Side-chain changes in a minibinder against a Rhizobium SMI1/KNR4 family protein

A loop phenylalanine, approached by two of the binder's helices, marked the centre of the site on the target, an SMI1/KNR4 family protein from Rhizobium (possibly a single domain of it). All complexes described here were modelled, and the binding outcomes are predictions drawn from them rather than measurements.

Target sequence: MEAKTVWAWYKQFSHDPAAVYDRISENFLKRVDPAEIARFKDEFGPVIPEVYERFLIEIGAGRLTEDITHKTTIAYYNCFPSPSEIAEILRRETVDWLIYPEFIDDDEIPCFELHNSSVLVFKKGEDAIYFPFGVTKFADSFDEFLFKLMSDCEFYTHRD

Starting design, an 87-residue minibinder: SVKEKILKLLDDVVGIPKEQIELLVENWVEKQKKKNGGKDPSEEEIDKFVKFVKKLSIKSEVKKEYGRYLPKEEREKIYDEYVKKLN

Folding the sequences together gives this model.
């Protein structure tokens, strides 16, 4: 599958940064203002991979609560964190990270929160996406990750 | 083994699929060994990790139960209440 096709599929859920979401059971991604990314870089440097920055600007941060394969009636809560949410995680300020600060290493950048409350991460300097603690790779690139997610929104419920 | 010990301590966790628990444990143990110069994690490190996974399971259950119906802030309040009961 070409990268343009995968991104186009996610773009259908994209909304203006000012949009107000009032249907919590629907997919909803809010485009990120480039100024927010610039402010993030002022504090943390250019640690968010360029491909994820483009995704945030062009498509958005937010949640995918519908079964995108339409194979189940269970709402999913999978989430692309915004730069602000990533910053809170890196500062260890969210409830999740106050409990166990070591869940994400200093060289790891969260890119997707799973329904089961686990996360996927980039490692600094790599294109690949890993499960927590950085040992097991999920995808070789963000585009491959997007394709896998589009193909199976429950990938985390089984091995391989 | 240390992995088997930790998995046994997590045997009653229901909010996270067993395959994902196994992956978390495997990866955490390997990560801790790298930090500890090849040594297994200490009992204290294991206890902290086990408590974390149990709290993560509660967050997963709150998301499953309320994620369709409640904003994030309200779900986090419910999560905090359940975590207090665990401790």
């Amino acid at each position: 599958m070409e990268a343009k096709t995968v991104w186009a599929w996610y773009k259908q859920f994209s909304h203006d940064p000012a949009a107000v979401y009032d249907r919590i059971s629907e997919n909803f991604l809010k485009r990120v203002d480039p100024a927010e990314i610039a402010r993030f870089k002022d504090e943390f440097g250019p640690v968010i991979p360029e491909v994820y920055e483009r995704f945030l600007i062009e498509i958005g941060a937010g949640r995918l609560t519908e079964d995108i394969t339409h194979k189940t009636t269970i709402a999913y809560y999978n989430c692309f964190p915004s730069p602000s949410e990533i910053a809170e995680i890196l500062r260890r300020e969210t409830v999740d990270w106050l409990i166990y600060p070591e869940f994400i290493d200093d060289d790891e950048i969260p890119c997707f929160e799973l329904h089961n409350s686990s996360v996927l991460v980039f490692k600094k300097g790599e294109d690949a996406i890993y499960f927590p603690f950085g040992v097991t790779k999920f995808a070789d690139s963000f585009d491959e990750f997007l394709f896998k997610l589009m193909s199976d929104c429950e990938f985390y419920t089984h091995r391989d | 083994s240390v992995k088997e010990k930790i998995l046994k301590l997590l045997d009653d966790v229901v909010g996270i699929p067993k395959e994902q628990i196994e992956l978390l444990v495997e990866n955490w143990v390997e990560k801790q060994k790298k930090k500890n110069g090849g040594k297994d994690p200490s009992e204290e490190e294991i206890d902290k990790f086990v408590k974390f996974v149990k709290k993560l399971s509660i967050k997963s259950e709150v998301k499953k139960e309320y994620g369709r119906y409640l904003p994030k802030e309200e779900r986090e309040k419910i999560y905090d209440e359940y975590v207090k009961k665990l401790n």

That phenylalanine, target F133, lay against binder N27, W28, K31 and F49. The binder's helix 2 ran on toward target R159, while helix 3 covered target I99, Y100, F103 and the stretch from E113 to S117. Each design was made from, and compared with, the working design, the best one up to that point.

F52V/K55I, in helix 3, decreased predicted affinity. Binder F52 had spanned target I99, Y100 and F103, whereas valine reached only F103, and I55 lacked the lysine's steady contact with I99. Uncovering this hydrophobic patch probably mattered, although the cost could not be divided between the changes.

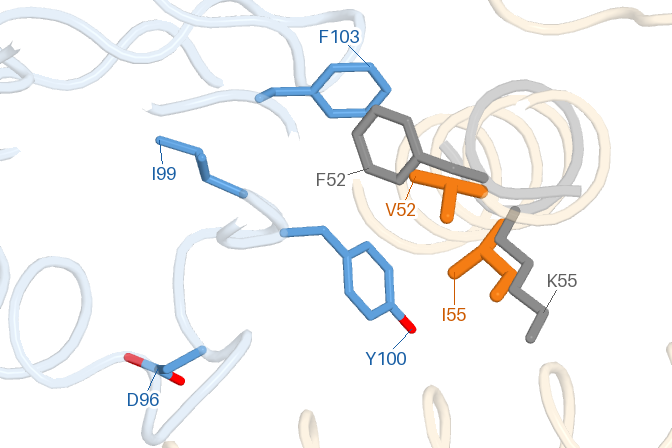
F52V/K55I beside target I99, Y100 and F103, with old side chains gray, new ones orange and target residues blue. Dashes in these pictures mark polar contacts in a single prediction; only those that persist from model to model count as bonds in the text.

R68Y, in a binder loop, left predicted affinity about the same. The arginine had only grazed the target. Tyrosine settled against target I24, T65, A75, Y76 and Y77, with hydrogen bonds to the backbone from A75 to Y77. Why these additions brought no gain was unclear, and the change was not kept.

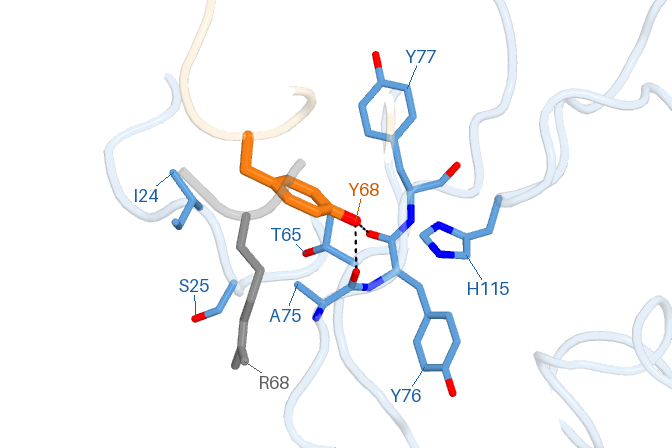
R68Y with target I24, T65, A75, Y76 and Y77.

L56V, in helix 3, was predicted to be damaging. Valine retained the leucine's contact with target S117 and added F103, but binder K59 lost target D96 and E113, and binder S60 lost its backbone hydrogen bond to S117. A shorter, β-branched side chain may have altered how the helix sat.

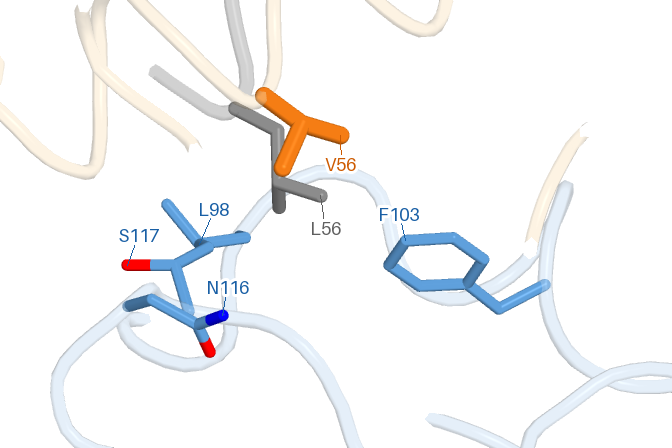
L56V with target F103, N116 and S117.

Predicted affinity decreased sharply with N27V/S60Q, and no reliable complex could be modelled. In helix 2, binder N27 had touched target F133 and V135 and hydrogen-bonded to T136, a bond valine's side chain cannot make. In helix 3, the small S60 had fitted against target N116, where glutamine might be crowded. Either change could have been responsible.

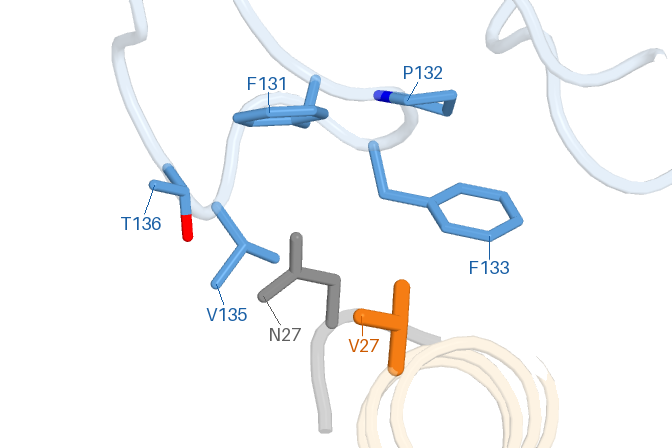
N27V with target F133, V135 and T136.

K31D/L56Q was also predicted to be severely damaging, leaving the binder's placement uncertain. Binder K31, in helix 2, had lain along target F133 and formed a salt bridge with D105, which aspartate would be expected to repel. Glutamine meanwhile put a polar group where leucine had met target S117. Their separate effects were unknown.

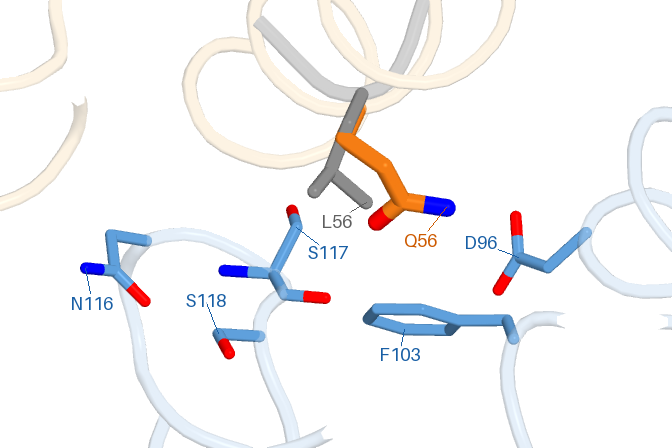
L56Q, laid onto the earlier design's pose, with target F103, N116 and S117.

With E26N, in helix 2, predicted affinity decreased. The glutamate had formed a salt bridge with target R159, while the shorter, neutral asparagine made no lasting contact. As the only change, it suggested that this charge pair was useful.

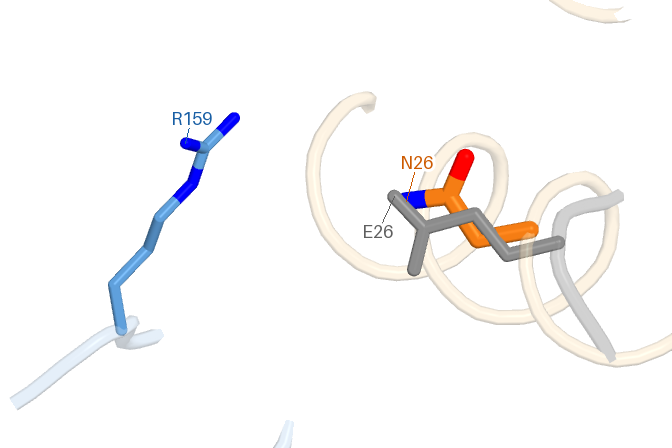
E26N with target R159.

P17L/E19R, at the approach to helix 2, was predicted to be damaging. Leucine touched target T157, as proline had. Binder E19 had rested against target H158 and R159, and its replacement brought a positive charge close to R159. Repulsion plausibly outweighed the new contacts of binder Q20 with target N116 and T157, though the leucine may have contributed.

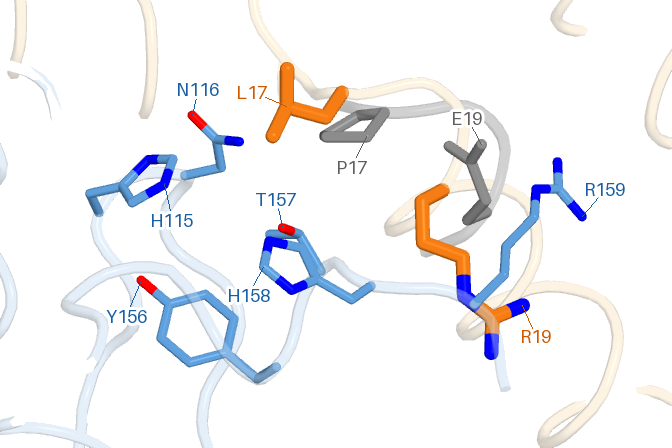
P17L/E19R with target T157, H158 and R159.

A large decrease in predicted affinity followed E22D/F49S, for which no dependable binding arrangement emerged. Binder E22, in helix 2, had paired with target R159, and aspartate offered the same charge with less reach. Serine removed the helix 3 ring that had met target F133 and may also have supported the binder's fold. That seemed the greater disruption, but it was not tested alone.

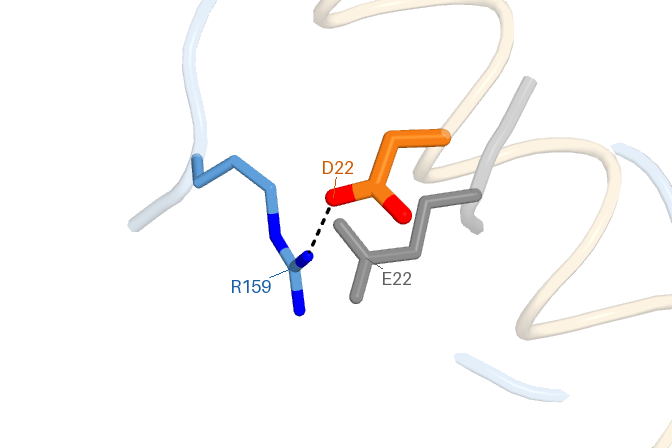
E22D with target R159.

F52S/L56V decreased predicted affinity. Serine exchanged the ring's contacts with target I99, Y100 and F103 for a hydrogen bond to E102, and V56 again touched F103 and S117. Binder L24 and V53 also reached F103, and binder K35 paired with target D105, but binder S60 again lost its bond to S117. Since L56V was unfavorable alone, the serine's share remained uncertain.

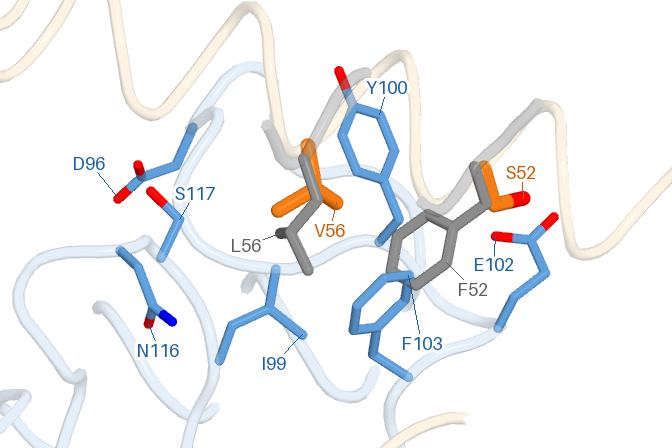
F52S/L56V with target I99, Y100, E102, F103 and S117.

E19P/F52Y increased predicted affinity and became the working design. Proline, often well accommodated at the start of a helix, kept the contacts with target H158 and R159 and added T157, while binder Q20 gained target Y156. Tyrosine preserved the aromatic cover over target I99, Y100 and F103 and extended it to F133. Either change could explain the gain. It came despite binder K59 losing target D96 and E113, so those losses alone were unlikely to explain the L56V result.

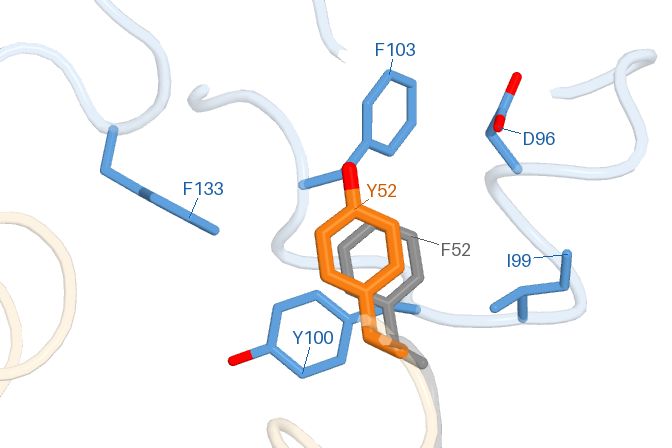
F52Y with target I99, Y100, F103 and F133.

N27E/Y52W was predicted to be damaging. Glutamate kept a hydrogen bond to target T136, added one to its backbone and paired with R159, while shifting from V135 to F133. Tryptophan touched the same residues as tyrosine. Elsewhere, binder P17, L24 and L56 lost target T157, F133 and S118, respectively, hinting that the larger side chains displaced the binder despite good local contacts.

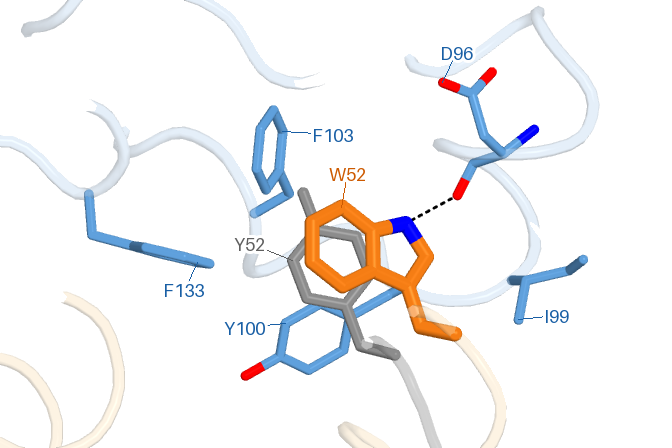
Y52W with target I99, Y100, F103 and F133.

For P17L/N27Y, predicted affinity decreased greatly, and the models gave no trustworthy complex. Binder P17 had touched target T157, and N27 had fitted by target V135 and T136. An earlier design containing P17L had still docked, which cast suspicion on the bulky tyrosine without proving it responsible.

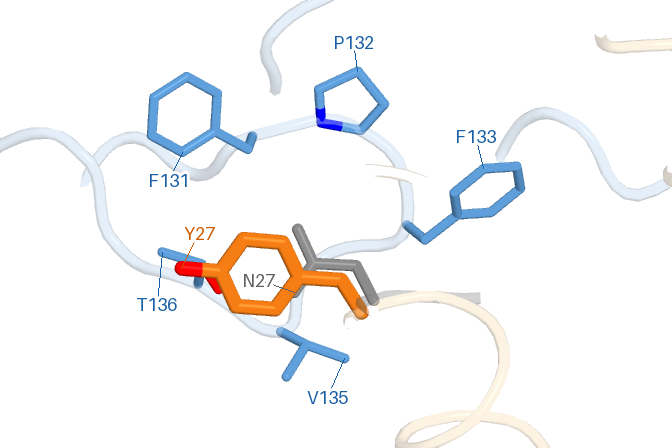
N27Y, laid onto the earlier design's pose, with target F133, V135 and T136.

L23W/Y79L decreased predicted affinity. In helix 2, leucine had packed against target F131, but tryptophan lay against R159 instead. In helix 4, L79 lost the tyrosine's contact with target V95. Binder D80 now touched V95 and binder K59 regained target E113, which apparently did not compensate for the lost hydrophobic contacts.

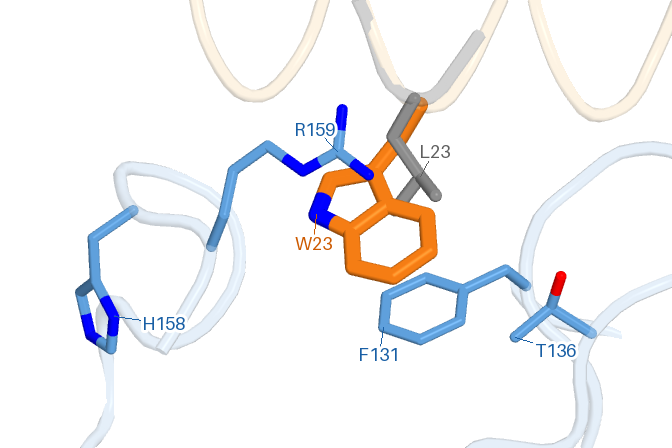
L23W with target F131 and R159.

K55V, in helix 3, was predicted to be advantageous and was carried forward. Both side chains touched target I99, so the contacts did not explain the gain. A compact nonpolar group may suit that isoleucine better than a flexible, charged one. The similar K55I had been tried only alongside F52V, which could have masked any benefit.

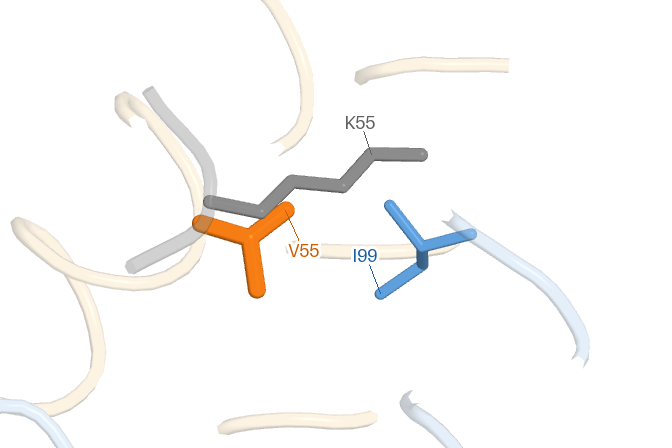
K55V with target I99.

Y69E, in the loop after helix 3, decreased predicted affinity. Tyrosine had packed against target R23, and glutamate formed a salt bridge with it instead. Contacts also shifted farther away, with binder L24 losing target F133 and binder N27 losing V135. An exposed charge pair, competing with water, may have been worth less than the ring's packing.

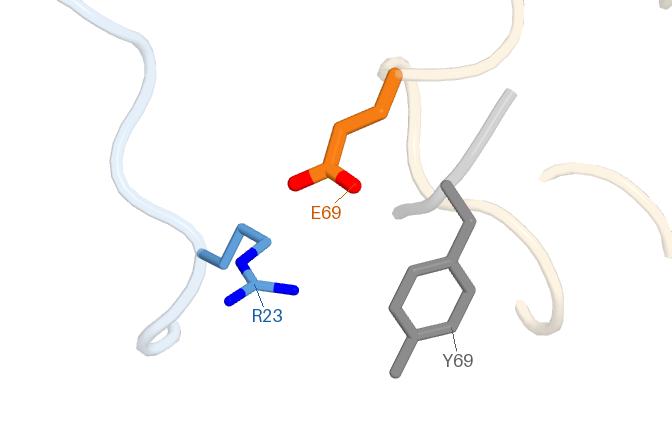
Y69E with target R23, the old binder laid onto the new pose.

G15D/N27D was predicted to be tolerated, with no clear gain, and was not adopted. Binder loop position 15 had no steady target contact before or after. Aspartate, close to asparagine in size, kept the hydrogen bond to target T136 and traded contact with V135 for a salt bridge to R159, apparently a roughly even exchange.

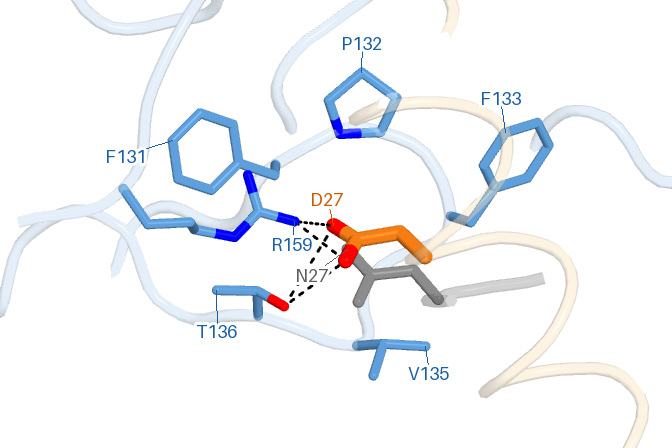
N27D with target V135, T136 and R159.

The best design overall carried E19P/F52Y/K55V. Its predicted affinity was far higher than that of the starting design, and its interface was modelled with confidence.

Final sequence: SVKEKILKLLDDVVGIPKPQIELLVENWVEKQKKKNGGKDPSEEEIDKFVKYVKVLSIKSEVKKEYGRYLPKEEREKIYDEYVKKLN

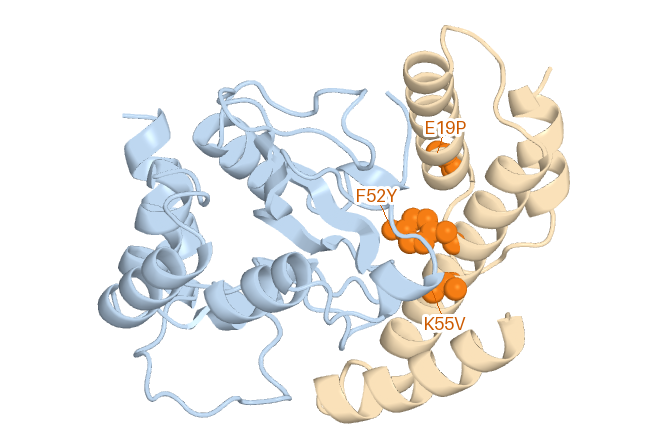
The whole final complex, with the target pale blue, the binder pale orange and side chains that differ from the start as orange spheres.

Taken together, the predictions favored hydrophobic cover for target I99, Y100, F103 and F133. The best design supplied tyrosine at binder position 52, flanked by W28 and F49, with valine at 55 and leucine at 56. Binder L23 against target F131 and Y69 against target R23 extended the packing. Among the polar contacts, the predictions favored glutamates at binder 22 and 26 facing target R159, with proline nearby at 19, and a small hydrogen-bonding asparagine or aspartate at binder 27 facing target T136. Lysine at binder 31, opposite target D105, and serine at 60, against target N116, also stayed in place. Only positions 26, 55, 56 and 69 among these were changed singly, so the other preferences were less certain.

The predictions argued against a positive charge beside target R159, small side chains at binder 49 or 52, tryptophan at 23 or 52, nonpolar or larger residues at 27, and valine or glutamine at 56. An added salt bridge or hydrogen bond was not enough to increase predicted affinity, particularly when existing packing was lost.